# Substitutions in an antibody Fv modelled against a DUF35 domain-containing protein

The starting design was an antibody Fv set against a DUF35 domain-containing protein from Candidatus Thorarchaeota.

Target: MPGQTITSSKCNRCKRVIVPPRETCPYCGKSAGLMETLELPPRGVIQSHTTLRMPPEGFKAPLSMALVELEQGALILCLGSEQSSLPINIGDTVDIELDSQERFCFRVVS

Starting design: VH: QVQLVESGGGLVKPGGSLRLSCAASGFPFDVLAMTWIRQAPGQGLEWVSYINLDGSAAYYADSVKGRFTISRDNAKNSLFLQMNSLRVEDTAVYYCARLNFPGSQAVWGQGTTVTVSS VL: DIQMTQSPSSLSASVGDRVTITCRASQSIRDYLNWYQQKPGKAPKLLIYAASSLQSGVPSRFSGSGSGTDFTLTISSLQPEDFATYYCQQSFGRYPYTFGQGTRLEIK

Predicted starting complex, target first:
Amino acid sequence: MPGQTITSSKCNRCKRVIVPPRETCPYCGKSAGLMETLELPPRGVIQSHTTLRMPPEGFKAPLSMALVELEQGALILCLGSEQSSLPINIGDTVDIELDSQERFCFRVVS
Amino acid sequence: QVQLVESGGGLVKPGGSLRLSCAASGFPFDVLAMTWIRQAPGQGLEWVSYINLDGSAAYYADSVKGRFTISRDNAKNSLFLQMNSLRVEDTAVYYCARLNFPGSQAVWGQGTTVTVSS
Amino acid sequence: DIQMTQSPSSLSASVGDRVTITCRASQSIRDYLNWYQQKPGKAPKLLIYAASSLQSGVPSRFSGSGSGTDFTLTISSLQPEDFATYYCQQSFGRYPYTFGQGTRLEIK
């Protein structure tokens, strides 16, 4: 069963989809008028990734991070799941979950 | 209006080259991965190539690897496919398509026809 | 590569019929399965994504079901405009994301 959806906002002018949801478009400003709320599937595609050798306190080194593209081009930054040891490639399809601190985490589907 | 328009198809001899273009409009092109998909006459759909949002990574079907190059110009909302060393089996309608998720092609152009023949 | 096999390769049906097209994957793809409709001379159109999610603007008579290896596209009451070829596609994990060979639907 799919997990929680990811709440976003879509600008009616520029069509950009923003996470977390916003009342005004950061690209168009107040001239955009309305932001439509969208619920996005917790799935995406890795668009870039990096590995932190000296991650912030509370994380094991090394820590994988990825920029993940969601439905309609929403972009989120996700942490690598500790439950996955698979190599990470750009273009990989990933599931997205929240960790115990409500942060987005990705897992390459396998 | 969300739209993709391919151009650059035509008739070319085996061994020749052709460059396809795809003009995007009506959506934020620079945050979306793009693909080329082709369809030979009377045949099914075949994925050809993928490019991520900034062009830093690209993948190709084995049948075109080393001969085709995908690229994009986000400032001009354009996607390209450079096709070199063309073969008769490359004859097809070529579609550019915008990826949506999970890995689906939600927006397609109308296609441009490439014919490779002596 | 993950092979996708559609069944039947073609079928004929009457307006108003319930039509079912199946797609089988060579390994589990969970619900990473898309359905497309292609009319003659036109580009494919996305109908269903994530096995069962209806794409915006697609009539509700289309539905998708299945998980794992076996998937079904259903048209609950066939309309004249549904004459087309239908393709499934898996989008599991990594490229290539492969298509089924297609199912041609003819309306009597």

H: and L: mark heavy- and light-chain residues, numbered sequentially along each chain; unprefixed residues belong to the target. All structures and outcomes here were predicted by a model, and none was measured.

CDR-H1 lay across K15, R16, E69, G73 and L75, CDR-H2 met Q47, I90 and G91, and CDR-H3 reached R43–V45 and Q72. The light chain formed salt bridges with R43, D92 and D95 and hydrogen bonds with T93. Each mutant was made from, and compared with, the best design so far, called the working design.

Mutant 1. H:Y50F + L:Y32R + L:S91T + L:F92Y gave a large predicted loss, and no reliable pose emerged. L:Y32 had lain against R43, T93 and V109 and hydrogen-bonded to D95. An arginine there might repel R43, although the changes beside G91, T93 and V109–S110 could also have contributed.

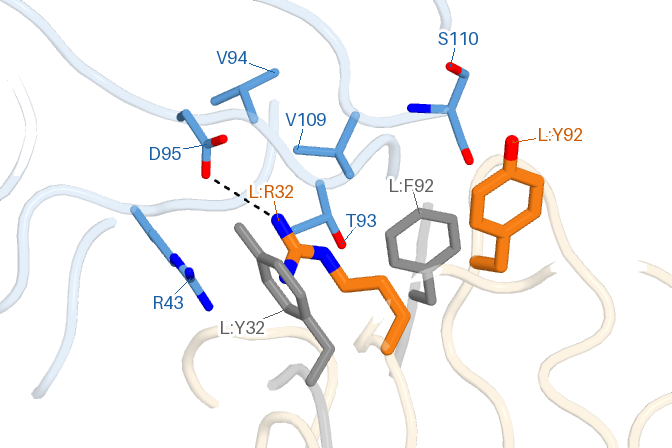
L:Y32R and L:F92Y near R43, T93, D95 and V109, with old side chains gray, new ones orange and target residues blue. Dashes in these pictures mark polar contacts in a single prediction; the text goes by what most predictions agree on, which may be fewer bonds.

Mutant 2. H:F101I ranked about the same and was not kept. Isoleucine preserved this CDR-H3 position's contact with G44 and V45 and added R43, suggesting that an aromatic ring was unnecessary.

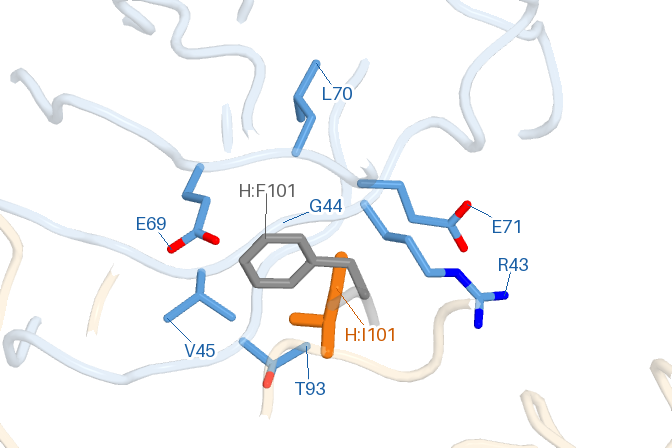
H:F101I with R43, G44 and V45.

Mutant 3. H:P102A ranked better and became the working design. Proline had rested against R43, whereas alanine only grazed E71. The contacts did not explain the gain, though removing proline may have relaxed CDR-H3.

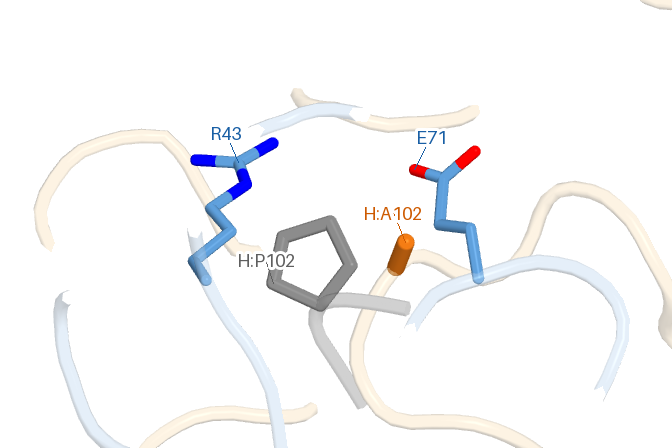
H:P102A with R43 and E71.

Mutant 4. H:L32Y produced a large predicted loss. The CDR-H1 leucine had touched E69; tyrosine instead hydrogen-bonded to the backbone of Q72 and G73. Meanwhile H:F101 moved from G44 and V45 to P41, and H:Q105 left Q72. In this background, the larger ring may have disturbed CDR-H3.

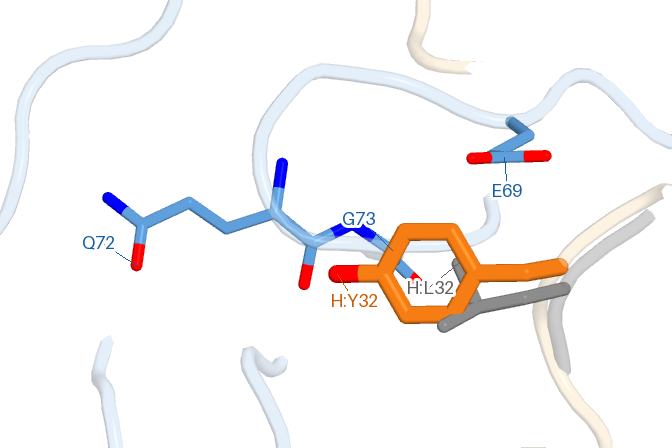
H:L32Y with E69, Q72 and G73.

Mutant 5. H:G26D + H:N52Q + H:Y59L + L:Y32P ranked far worse and could not be placed with confidence. H:N52 and H:Y59 had bonded to the backbone of Q47 and I90, respectively, L:Y32 had covered R43 and T93, and H:G26 had only skirted K15. With both chains altered, no single cause could be assigned.

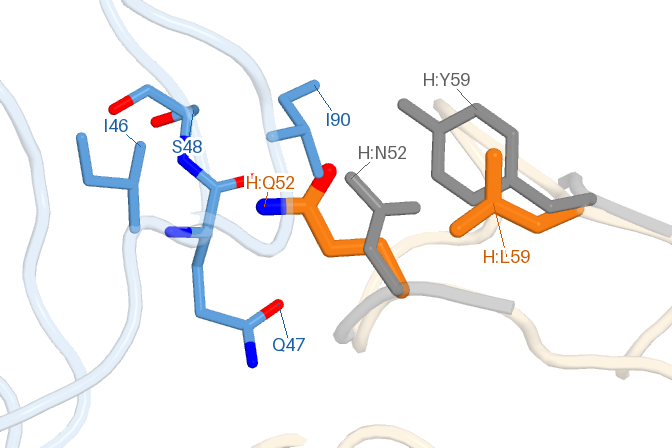
H:N52Q and H:Y59L, laid onto the earlier design's pose, with Q47 and I90.

Mutant 6. H:L32Y + H:Y59F + H:S104N + L:D31Y brought a large predicted loss, with no dependable pose. The new side chains lacked the hydroxyls that had bonded to I90 (H:Y59) and E71 (H:S104), and the charge that had paired with R43 (L:D31). However, H:L32Y alone had already been costly in this background.

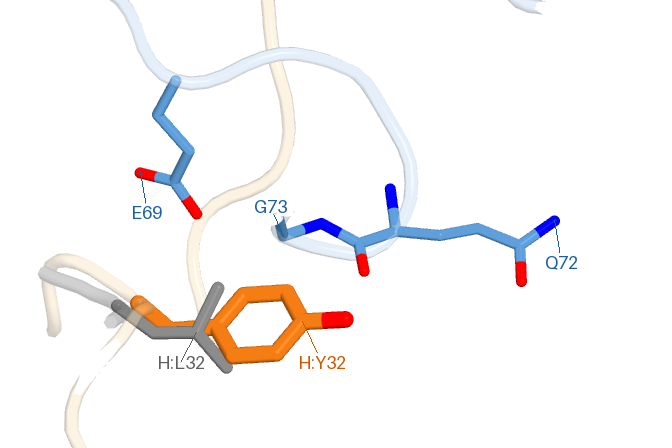
H:L32Y beside E69, Q72 and G73.

Mutant 7. H:Q105N ranked worse. Glutamine had reached Q72 from CDR-H3, whereas asparagine, one methylene shorter, made no lasting contact. H:F101 again traded G44 and V45 for P41, so the effect may have involved the whole loop.

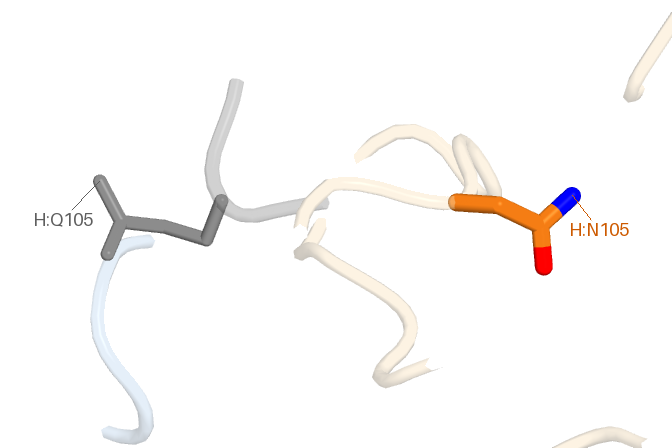
H:Q105N, with the old binder laid onto the new pose and no target residue close enough to draw.

Mutant 8. H:L53I + L:S91T + L:Y95L + L:Y97R yielded a predicted gain, and all four were carried forward. H:I53 kept leucine's contacts with Q47 and L75. In CDR-L3, previously marginal positions engaged: L:T91 bonded through its backbone to T93, L:L95 met G91, and L:R97 bonded to the G91 backbone, whose carbonyl suits a hydrogen-bond donor. H:Y50 gained a bond to Q47, while L:R94 lost its salt bridge with D92. A closer fit along G91–T93 was a plausible cause, but no substitution was isolated.

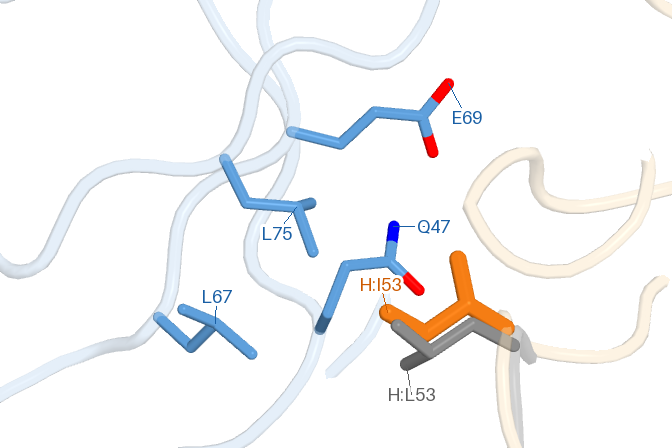
H:L53I with Q47, L67, E69 and L75.

Mutant 9. L:R94K left the ranking essentially unchanged and was dropped. The CDR-L3 arginine now only brushed P87, N89 and D92, and lysine stayed at the fringe of D92 without forming a salt bridge.

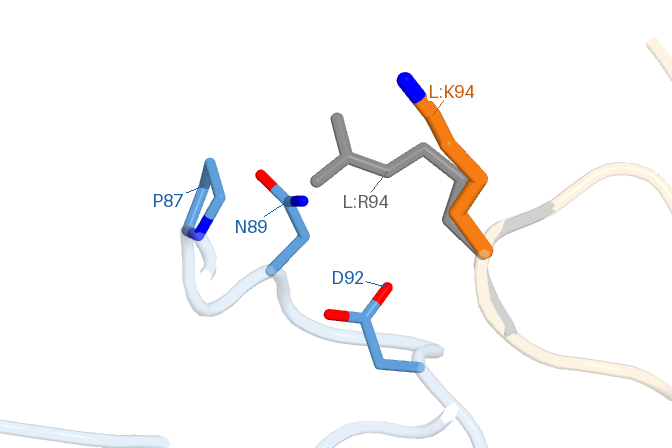
L:R94K with P87, N89 and D92.

Mutant 10. L:R94A was likewise neutral and was not kept. Alanine retained only a faint contact with D92, implying that neither length nor positive charge mattered much here in this design.

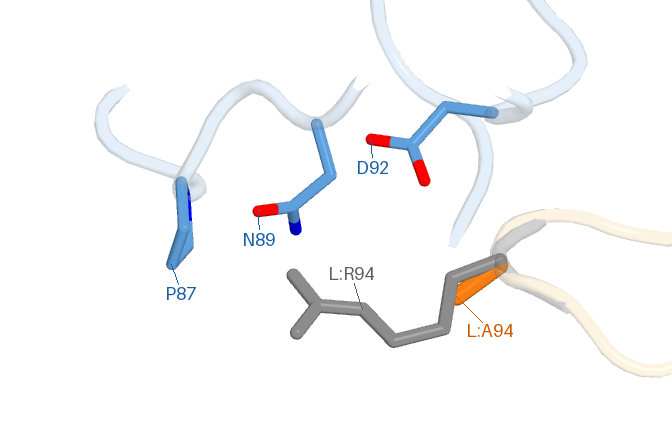
L:R94A with P87, N89 and D92.

Mutant 11. H:A33S + H:A58S + H:L99S + L:S53R ranked better and became the working design. H:S33 kept the backbone bond to E69 and added one from its hydroxyl, a natural partner for a carboxylate. H:S99 came loosely within reach of E69, L:R53 reached M1 from CDR-L2, and H:S58 stayed off the target. H:F101 gained P41, while H:S104 and H:Q105 released E71 and Q72, so those CDR-H3 changes were not always costly. Small polar residues around E69 may have helped, though credit could not be divided.

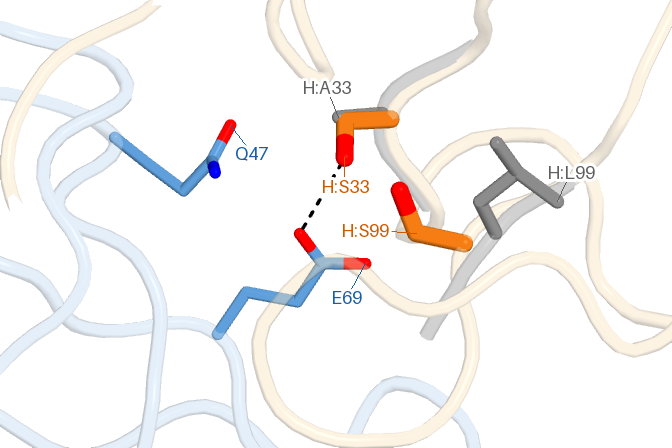
H:A33S and H:L99S with Q47 and E69.

Mutant 12. H:P28M + H:V31I + L:D31Y + L:T91V resulted in a large predicted loss. L:Y31 lay against M1, P2 and R43 but lacked aspartate's salt bridge to R43 and bond to the M1 backbone. The bulkier CDR-H1 residues gave up K15 and G73, and H:D30 parted from R16; L:V91 kept its backbone bond to T93. Either the lost R43 pairing or a poorer CDR-H1 fit could have been responsible.

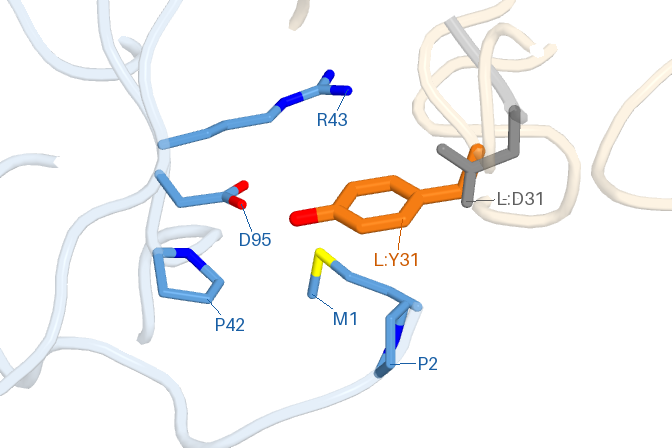
L:D31Y with M1, P2 and R43.

Mutant 13. H:D30Q + H:L32K + H:Y59F + L:L95Y ranked worse. H:Q30 forfeited the R16 salt bridge, and H:F59 still touched I90 but had no hydroxyl for its backbone. H:K32 brought a charge to leucine's place against Q72 and G73. Closer contact of L:Y95 with G91 and a new bond from L:R97 to T93 did not compensate.

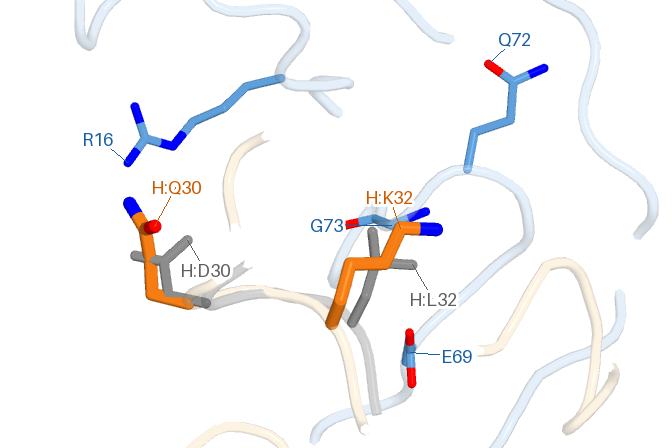
H:L32K and H:D30Q with R16, E69, Q72 and G73.

Mutant 14. H:D30A made no appreciable predicted difference and was not retained. Alanine abandoned R16 altogether, so this CDR-H1 salt bridge appeared dispensable and was unlikely by itself to explain the two preceding losses.

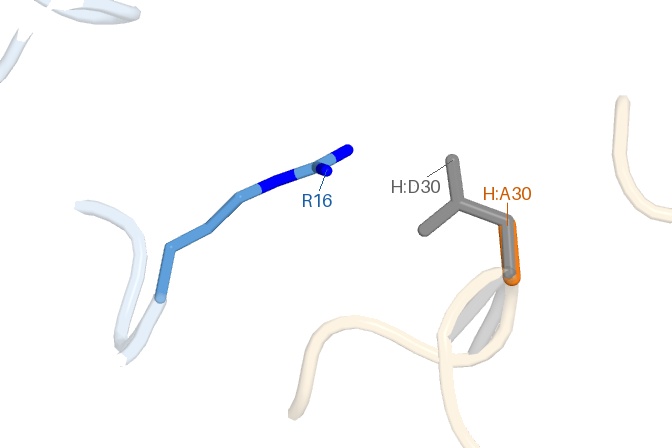
H:D30A with R16.

Mutant 15. H:L32Y + H:S33A + H:N100G + L:R53S ranked level with the working design, which stood. The H:S33 hydroxyl bond to E69, the L:R53 contact with M1 and the slight H:N100 contacts with L70–Q72 disappeared, but H:S99 now bonded to E69, perhaps compensating. H:Y32 bonded to the Q72 backbone. Its tolerance here, unlike in mutant 4, might reflect room left by the smaller H:S99 and H:G100.

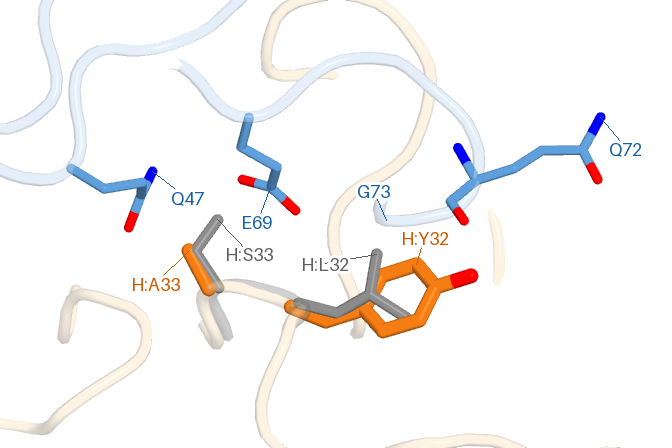
H:L32Y and H:S33A with Q47, E69, Q72 and G73.

Mutant 16. H:A57F + H:F101I + L:R53K + L:R94K showed neither a predicted gain nor a loss and was set aside. H:F57 remained against I90, while H:Y59 lost its hold on that residue. H:I101 kept P41 and exchanged M1 and R43 for E71, L:K53 left M1, and L:K94 stayed peripheral. The M1 and H:Y59 contacts therefore seemed replaceable.

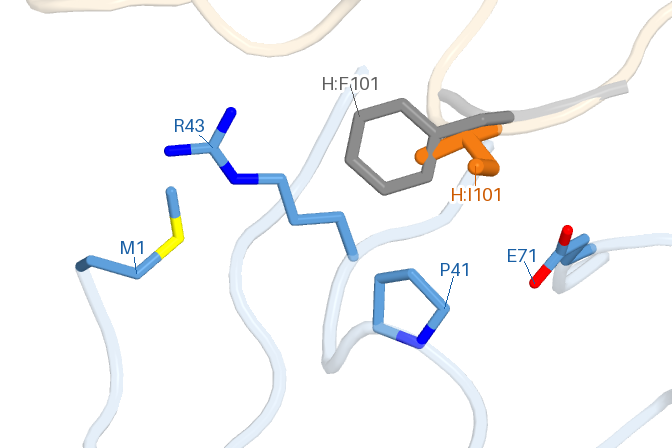
H:F101I with M1, P41, R43 and E71.

Mutant 17. H:N100F ranked about the same and was not adopted. Asparagine had skimmed L70–Q72 from CDR-H3, and phenylalanine settled against E71. An acidic side chain probably offered the ring little hydrophobic reward.

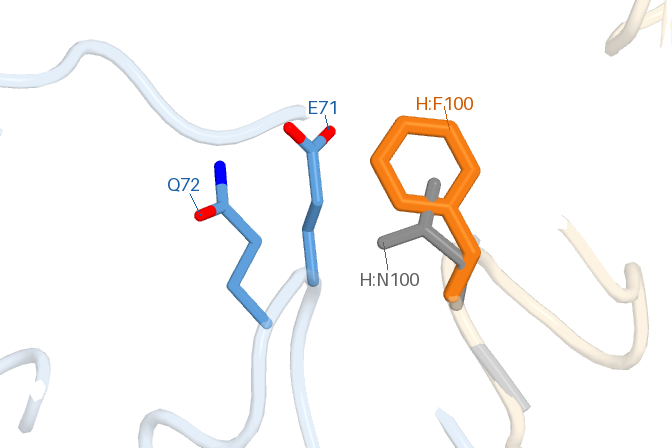
H:N100F with E71 and Q72.

Mutant 18. H:Y50T + H:I53K + H:S99L + L:R30E led to a large predicted loss. H:T50 reached neither Q47 nor G91, and H:K53 kept the backbone bond to Q47 but lost the snug fit against it, leaving a charge beside hydrophobic L75. H:L99 withdrew from E69. L:E30 escaped the like charge of R43 but turned a salt bridge with D95 into a likely repulsion. New bonds from H:S33 to Q47 and H:S104 to E71 did not offset these combined changes.

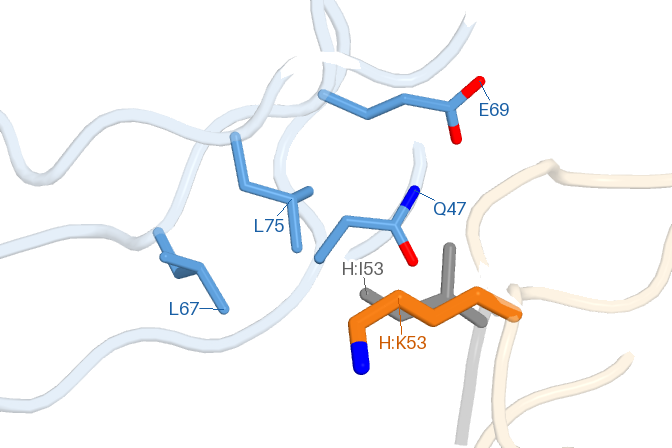
H:I53K with Q47, L67, E69 and L75.

The best design overall was mutant 11, which ranked far better than the start and had a confidently predicted interface. It carried H:A33S + H:L53I + H:A58S + H:L99S + H:P102A + L:S53R + L:S91T + L:Y95L + L:Y97R.

Final design: VH: QVQLVESGGGLVKPGGSLRLSCAASGFPFDVLSMTWIRQAPGQGLEWVSYINIDGSASYYADSVKGRFTISRDNAKNSLFLQMNSLRVEDTAVYYCARSNFAGSQAVWGQGTTVTVSS VL: DIQMTQSPSSLSASVGDRVTITCRASQSIRDYLNWYQQKPGKAPKLLIYAASRLQSGVPSRFSGSGSGTDFTLTISSLQPEDFATYYCQQTFGRLPRTFGQGTRLEIK

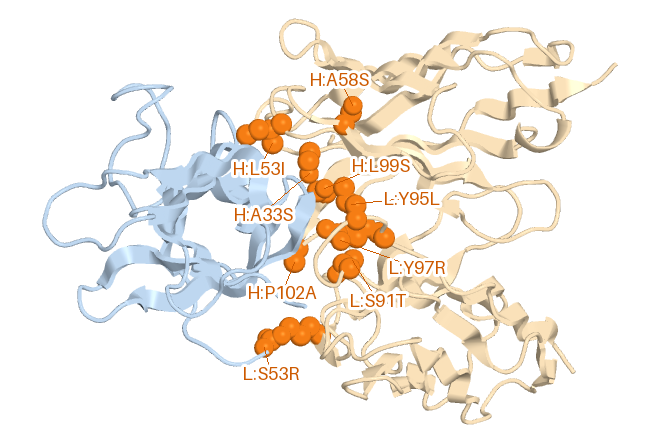
The final complex, with the target pale blue, the binder pale orange and side chains that differ from the start as orange spheres.

For this target, the predictions favored complementary charges at R43 and D95, supplied by acidic L:D31 and basic L:R30, with aromatic L:Y32 touching both and L:F92 against V109. They favored backbone bonding to T93 from L:T91 and L:G93, and a donor such as L:R97 for G91. On the heavy chain, they favored the hydrogen bonds of H:Y50 and H:N52 to Q47, aliphatic H:V31 and H:I53 against L75, and small hydroxyl side chains at H:33 and H:99 near E69. These preferences rested on modelled contacts and combined substitutions; only alanine over proline at H:102 was an isolated gain.

H:30, H:100 and L:94 tolerated quite different side chains, and H:101 accepted either hydrophobic residue tried. The predictions argued against shortening H:Q105 or placing tyrosine at H:32, at least while H:L99 was present. Less directly, they argued against replacing L:Y32 or H:Y50, removing the acid facing R43, or placing an acid beside D95 or a charge beside L75.